# Reading a nanobody interface with RelE

The target is the addiction module toxin RelE from the FCB group: MLKLKTKWFNKWTKKNSVEDETLLAAIDNINNNLGVADLGGGLYKVRTAKTGQGKRGSYRTIVVFKKYEIAVFIYGFSKNEKDNLSNDETKYFKKLAKDLLAIDNEEYQRMIKLEEFINIKV

The starting binder is a nanobody, numbered sequentially along its chain: QVQLQESGGGLVQAGGSLRLSCAASGTTISSYIMGWYRQAPGKEREFVATIFRRGSTMYADSVKGRFTISRDNAKNTVYLQMNSLKPEDTAVYYCAVPSISTLGPDYWGQGTQVTVSS

The predicted pose of the binder on its target:
Amino acid sequence: MLKLKTKWFNKWTKKNSVEDETLLAAIDNINNNLGVADLGGGLYKVRTAKTGQGKRGSYRTIVVFKKYEIAVFIYGFSKNEKDNLSNDETKYFKKLAKDLLAIDNEEYQRMIKLEEFINIKV
Amino acid sequence: QVQLQESGGGLVQAGGSLRLSCAASGTTISSYIMGWYRQAPGKEREFVATIFRRGSTMYADSVKGRFTISRDNAKNTVYLQMNSLKPEDTAVYYCAVPSISTLGPDYWGQGTQVTVSS
Repeated sequence: MLKLKTKWFNKWTKKNSVEDETLLAAIDNINNNLGVADLGGGLYKVRTAKTGQGKRGSYRTIVVFKKYEIAVFIYGFSKNEKDNLSNDETKYFKKLAKDLLAIDNEEYQRMIKLEEFINIKV
Repeated sequence: QVQLQESGGGLVQAGGSLRLSCAASGTTISSYIMGWYRQAPGKEREFVATIFRRGSTMYADSVKGRFTISRDNAKNTVYLQMNSLKPEDTAVYYCAVPSISTLGPDYWGQGTQVTVSS
């Protein structure tokens, strides 16, 4: 199973002290249908905790997910800055999800080499 | 690095048409989502249109049905066909090469001015 961050999301995690361990837990939560909103088309909004902090002050992450195949973290926000995604953002992310789920493994490996995607370390 | 050059802007009367072009260099656009944005004087830059790698499109409500985004991967070029132009469409139009990774683009062109007179 591929577990990836986009380049933008990787920068966001560093700014917000979100570690790869937290992202792995978020993937497990999607698999178990815990603390997630299914936005359709393989797009999920997932409650994501700040490292070293409890569930209070949680972030939301936007994940493109297909069970047993791939998880790609594409966007993140704190509830302090943003209440929810706008309708336009949701439309955009749904189309992006369809695009990302159509990418083959060779293209993903090429994009990892270009650092457009970054592996989540286990 | 990716470089973007917009062209095709100008002065046009309301109801008229323009076709904007965006020539890309430094990369092959077939791997990218491509987009157009615009900025009217004194306003923030706003989304106009996006074309995804597999050809699906998304438009701002204000331009839907009047504007068409397209791409020609062989020419490494993105187009914006603008029909039924209104004075409200007056703005600097920017081509953008969003990485797969972002809501907004990492790369912007220099822009091309579109002025729609009544």

Every structure and binding outcome here is a computer prediction, and none has been measured.

## 1. R54Y + M58Y + S101L

Does R54Y + M58Y + S101L damage the modelled interface? Yes, binding is predicted to suffer.

In the starting binder, CDR2's Arg54 hydrogen-bonds to the backbone of target Ala102, and Met58 rests against target Asp88, Lys91, Tyr92 and Lys95. CDR3's Ser101 lies against target Trp8. The candidate has no reliable placement, and the three swaps cannot be judged separately. The starting design remains the incumbent, the best so far.

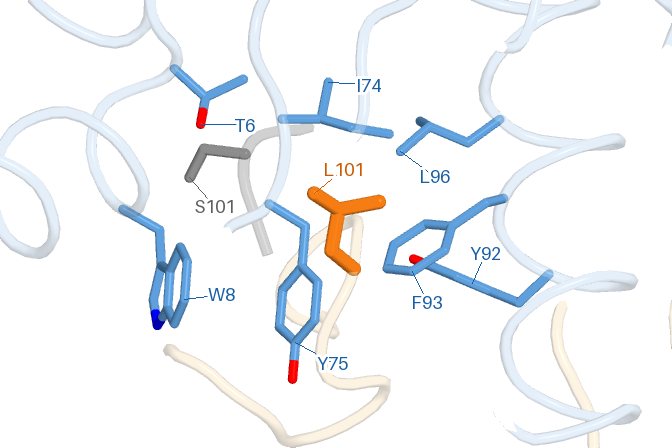
S101L overlaid on the earlier pose near target Trp8, Ile74 and Tyr75, with the old side chain gray, the new one orange and target residues blue. The close-ups each come from a single predicted structure, whose polar contacts are dashed; the text counts only contacts that most of the models share.

## 2. R54P

Is R54P beneficial, detrimental or neutral? Detrimental, by prediction.

Arg54 both packs and hydrogen-bonds at target Ala102, whereas the proline candidate finds no dependable pose. Proline cannot donate a hydrogen bond and restricts the backbone, either of which could unsettle CDR2. Arginine stays.

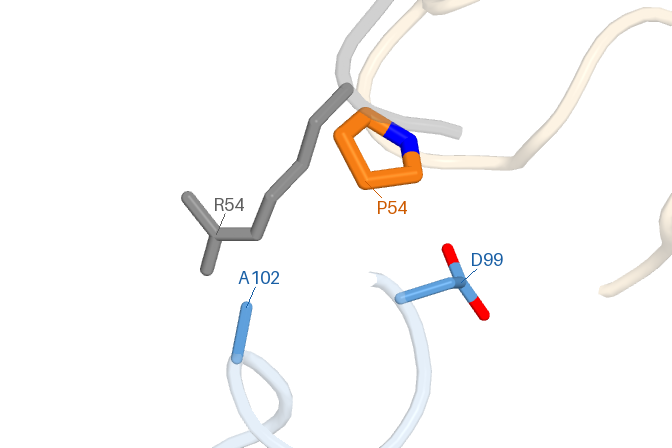
R54P beside target Asp99 and Ala102.

## 3. R54E

Does R54E make the modelled binder stickier? No, it is predicted to be less sticky.

Again no convincing pose emerges. Glutamate's side chain cannot donate arginine's hydrogen bond to the backbone of target Ala102, and its negative charge may sit poorly near target Asp99. The incumbent stands.

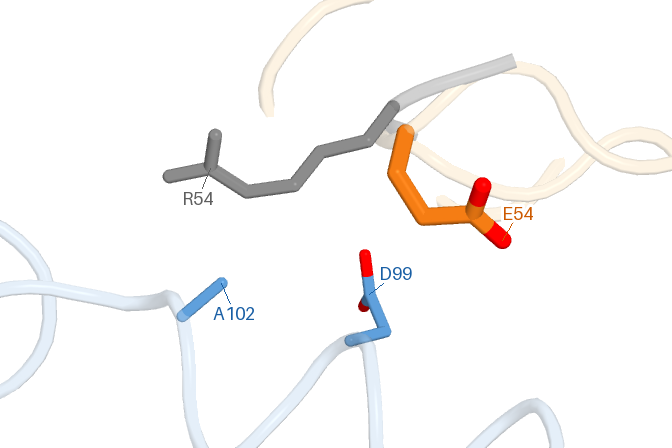
R54E with target Asp99 and Ala102.

## 4. S56D

Would one expect S56D to bind less well than the incumbent? No, better binding is predicted.

Ser56, in CDR2, has no consistent partner on the target. Aspartate packs against target Lys95 and forms a salt bridge with it, so the gain plausibly comes from giving that positive charge a partner. This candidate becomes the incumbent.

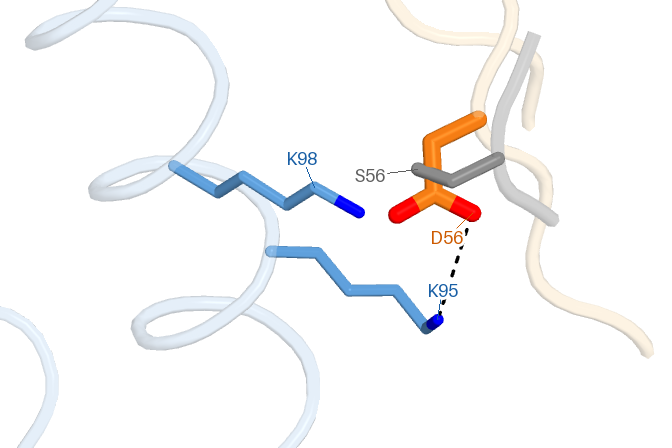
S56D next to target Lys95 and Lys98.

## 5. F52H

What does F52H do to complex formation? It is predicted to disfavour it strongly.

CDR2's Phe52 lies against Tyr92, Lys95, Leu96 and Asp99 on a target helix. With histidine, the binder cannot be placed with confidence. A smaller, more polar ring probably covers the nonpolar parts of these residues less well. Phenylalanine stays.

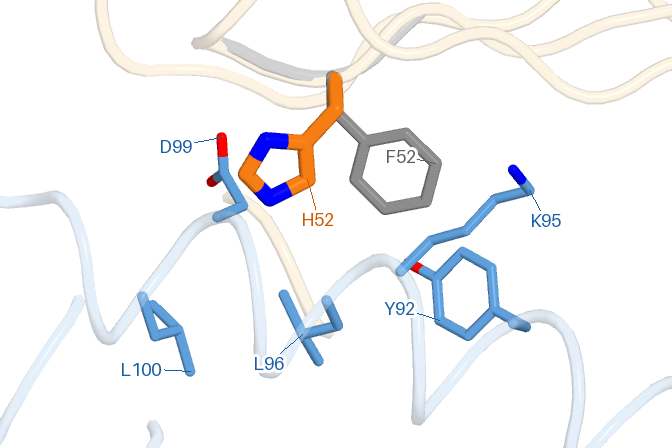
F52H overlaid on the earlier pose, among target Tyr92, Lys95, Leu96 and Asp99.

## 6. F52Y + R54N + S101N

Should F52Y + R54N + S101N count as a predicted gain in binding? No, the model indicates a large loss.

Tyr52 keeps phenylalanine's neighbours and adds a hydrogen bond to the backbone of target Tyr92. Asn54 trades packing on target Ala102 for a backbone hydrogen bond to target Asp99. Asn101 loses serine's bond to target Thr6, and binder Asp56 switches its salt bridge from target Lys95 to Lys98. These mixed changes do not explain so large a drop. The incumbent stays.

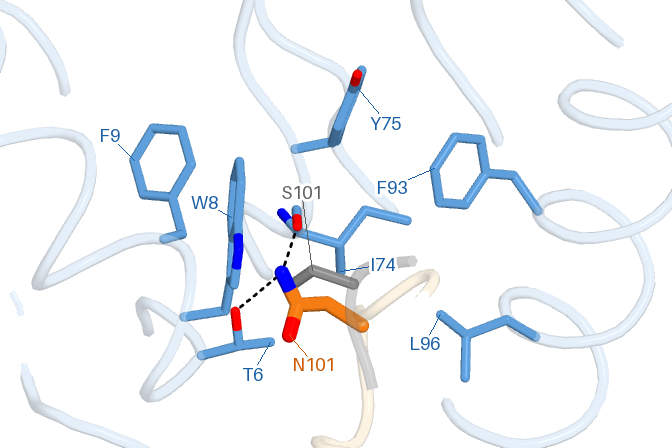
S101N near target Thr6, Trp8 and Ile74.

## 7. F52S + R54L + D56Y

Does F52S + R54L + D56Y harm the modelled interface? Yes, binding likely suffers badly.

The swaps remove the ring against target Tyr92 and Leu96, the arginine against target Ala102 and the charge paired with target Lys95. No trustworthy pose remains. Any of these losses could matter, and none of the swaps is kept.

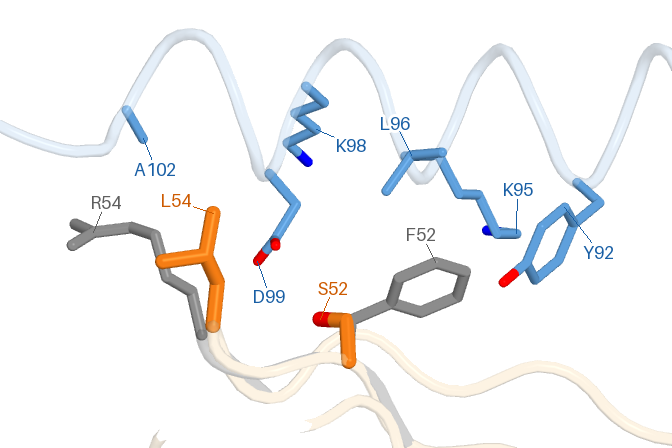
F52S + R54L overlaid on the earlier pose, along target Tyr92, Lys95, Leu96, Asp99 and Ala102.

## 8. D56Y

Which label fits D56Y alone: beneficial, detrimental or neutral? Strongly detrimental, the prediction says.

Tyrosine cannot keep aspartate's salt bridge to target Lys95, and the pose becomes uncertain. Since the original serine allows a defined pose without that bridge, the ring's bulk may add to the cost of losing the charge. Asp56 stays.

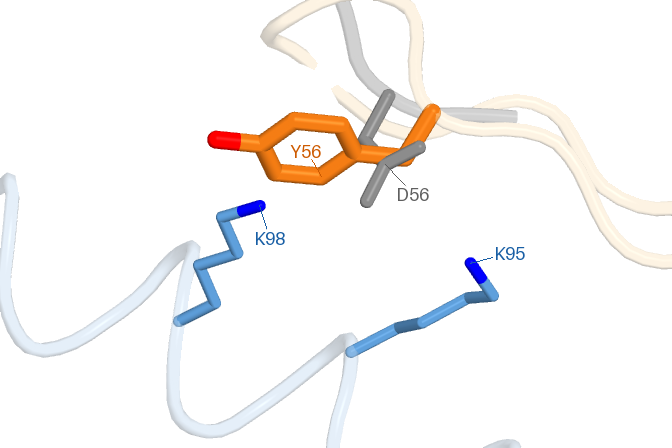
D56Y beside target Lys95 and Lys98.

## 9. S99L

Does S99L make the binder stickier in the model? No, it is predicted to be about equally sticky.

Ser99, in CDR3, makes a backbone hydrogen bond to target Tyr92, while leucine only grazes target Thr6, Tyr92, Leu96 and Glu116. Binder Tyr32 gains packing on target Met111, but binder Ile100 and Ser101 lose contacts. The changes may roughly cancel, and the incumbent stands.

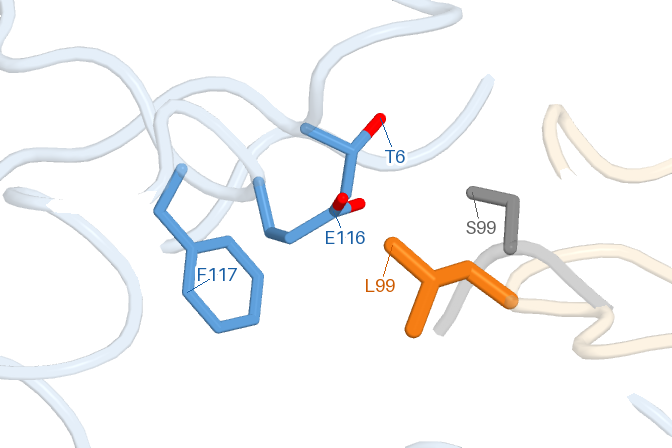
S99L near target Thr6, Glu116 and Phe117, with the old binder laid onto the new pose.

## 10. I33Y + F52W + T102I

Would one anticipate weaker binding from I33Y + F52W + T102I? Yes, much weaker binding is predicted.

In the incumbent, CDR1's Ile33 brushes target Tyr92 and Leu96, where Phe52 also packs, and CDR3's Thr102 skims target Trp8, Tyr75 and Tyr92. The candidate has no reliable pose. Two enlarged side chains may crowd one patch, though no single swap can be blamed. Nothing carries forward.

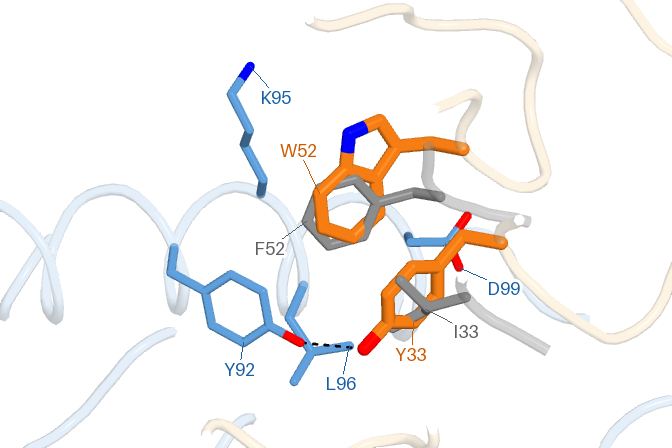
I33Y + F52W facing target Tyr92, Lys95, Leu96 and Asp99.

## 11. I33L + S99V + S101T

How does I33L + S99V + S101T affect complex formation? It is predicted to leave it about unchanged.

Leu33 turns a glancing touch into packing on target Leu96. Val99 packs on target Trp8 and Thr101 on target Tyr75, but both serines' hydrogen bonds disappear. Elsewhere, binder Asp106 gains a salt bridge with target Lys11. New contacts seem only to offset those lost, so the incumbent remains.

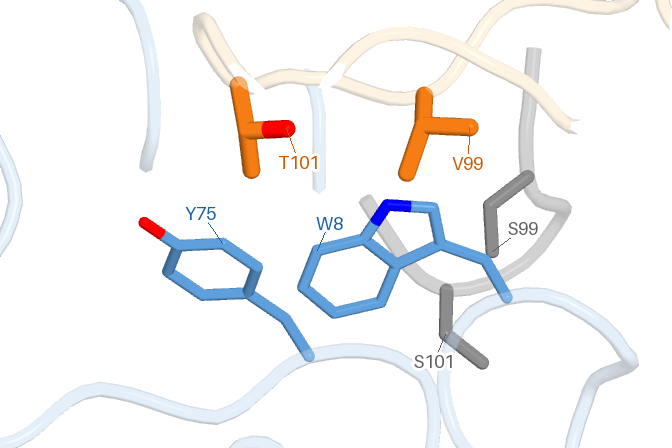
S99V + S101T by target Trp8 and Tyr75, with the old binder laid onto the new pose.

## 12. S31T + F52R + S101I

Is S31T + F52R + S101I a gain-of-binding candidate in the model? No, it is predicted to lose a great deal.

In the incumbent, CDR1's Ser31 hydrogen-bonds to target Arg110, and Ser101 to target Thr6 and the Ile74 backbone. The candidate cannot be placed reliably. Replacing Phe52 with a positive charge beside target Lys95 is a plausible culprit, but the other swaps may contribute. All three are dropped.

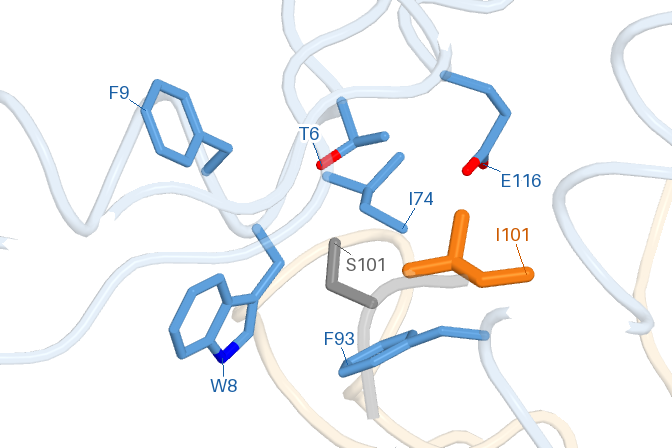
S101I overlaid on the earlier pose, near target Thr6, Trp8 and Ile74.

## 13. S31R + I100V + T102E

Does S31R + I100V + T102E damage the interface? No, it is predicted to benefit binding.

Arg31 gives up serine's hydrogen bond to target Arg110, but forms a salt bridge with target Glu107 and packs on target Met111 and Leu114. CDR3's Ile100 rests on target Leu96, whereas the smaller valine also reaches target Trp8, Ile74, Tyr75 and Phe93.

There are possible costs: Arg31 sits near target Arg110 and Glu102 near target Glu89, both like-charge pairs, and binder Ser101 loses its bonds to target Thr6 and Ile74. The added packing and salt bridge may outweigh these, but the credit belongs to the set, which becomes the incumbent.

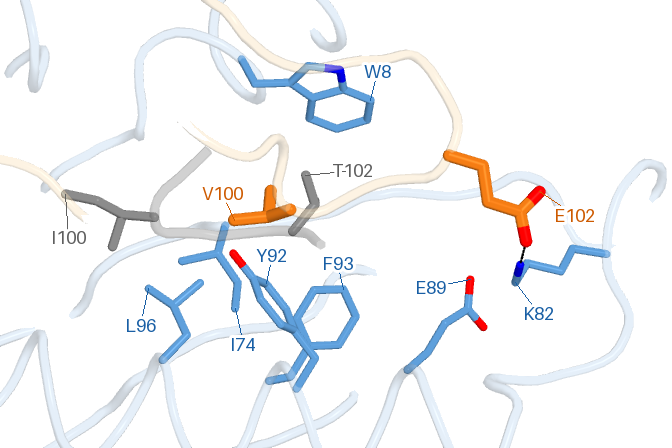
I100V + T102E among target Trp8, Ile74, Glu89, Phe93 and Leu96, with the old binder laid onto the new pose.

## 14. P98K

Would you call P98K beneficial, detrimental or neutral? Strongly beneficial, by prediction.

CDR3's Pro98 hardly reaches target Tyr92. Lysine hydrogen-bonds to it, and the whole pose shifts. Binder Arg53 takes over the salt bridge with target Glu107 from Arg31, while binder Arg54 gains packing on target Lys98 and a backbone hydrogen bond to target Asp99. Removing proline's constraint may let the loop settle differently, so the gain need not come from the new bond alone. This candidate is the new incumbent.

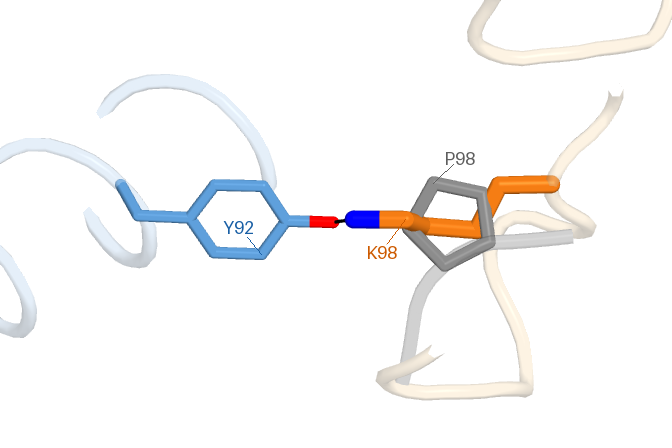
P98K beside target Tyr92.

## 15. S101D

Does S101D make the modelled binder stickier? No, it is predicted to be far less sticky.

Ser101 now pairs backbone to backbone with target Lys7 and Trp8, hydrogen-bonds to the backbones of target Lys7 and Glu116, and packs on target Phe117. Aspartate is left with only Trp8, and binder Val100 and Glu102 lose packing too. A carboxylate cannot donate hydrogen bonds as a hydroxyl does, and it may be repelled by target Glu116. Serine stays.

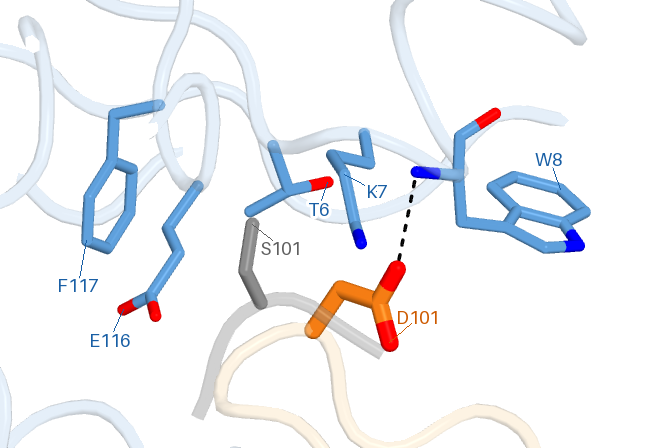
S101D among target Lys7, Trp8, Glu116 and Phe117.

## 16. R54Q + T57D + S101N

Would one expect R54Q + T57D + S101N to bind less well than the incumbent? No, comparable binding is predicted.

Gln54 reproduces arginine's contacts with target Lys98, Asp99 and Ala102. In CDR2, Asp57 keeps threonine's backbone hydrogen bond to target Lys95. Asn101 retains bonds to the backbones of target Trp8 and Glu116, probably because its amide is an uncharged donor like serine's hydroxyl. The incumbent stays.

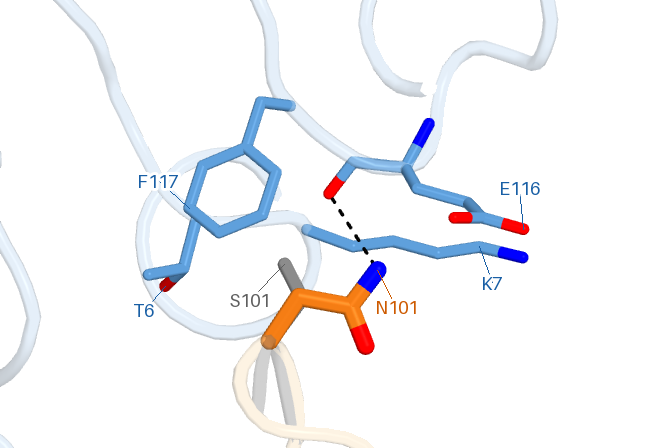
S101N near target Thr6, Lys7, Glu116 and Phe117.

## What the predictions favor

The best design is candidate 14, carrying S31R + S56D + P98K + I100V + T102E, and it is predicted to bind far better than the start: QVQLQESGGGLVQAGGSLRLSCAASGTTISRYIMGWYRQAPGKEREFVATIFRRGDTMYADSVKGRFTISRDNAKNTVYLQMNSLKPEDTAVYYCAVKSVSELGPDYWGQGTQVTVSS

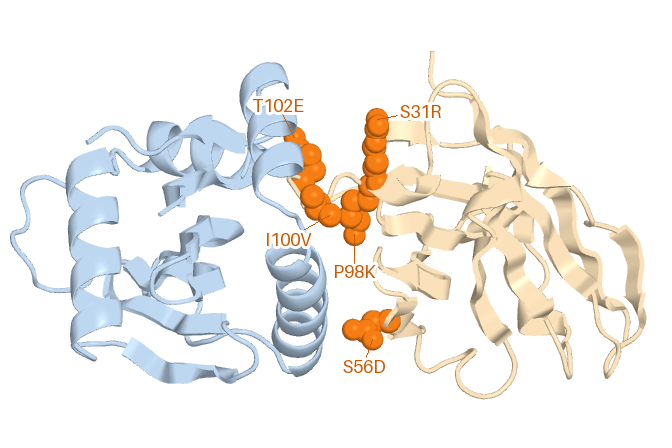
The final complex, with the target pale blue, the binder pale orange and the side chains that differ from the start shown as orange spheres.

Along the target helix bearing Tyr92, Lys95 and Leu96, the predictions favor phenylalanine at binder position 52, with Met58 packing alongside. They also favor aspartate at 56, which finally packs on target Lys95 and pairs with target Lys98. Binder Arg53 supplies the countercharge to target Glu107. Position 54 suits a long, polar hydrogen-bond donor: arginine, or glutamine in the one combination tried.

In CDR3, the predictions favor lysine over proline at binder position 98, reaching target Tyr92. Nonpolar side chains meet the target's hydrophobic surface, with binder Val100 against Leu96, Leu100 and Phe117, and binder Leu103 against Trp8, Tyr75 and Phe93. Position 101 suits a small, uncharged donor such as serine, facing the target backbone. Binder Arg31 and Glu102 arrive with Val100, so their individual worth is unknown.

The predictions argue against proline or glutamate at 54, tyrosine at 56 and aspartate at 101. Above all, they favor leaving Phe52 alone: every candidate that replaces it fares far worse, although only histidine is tested by itself.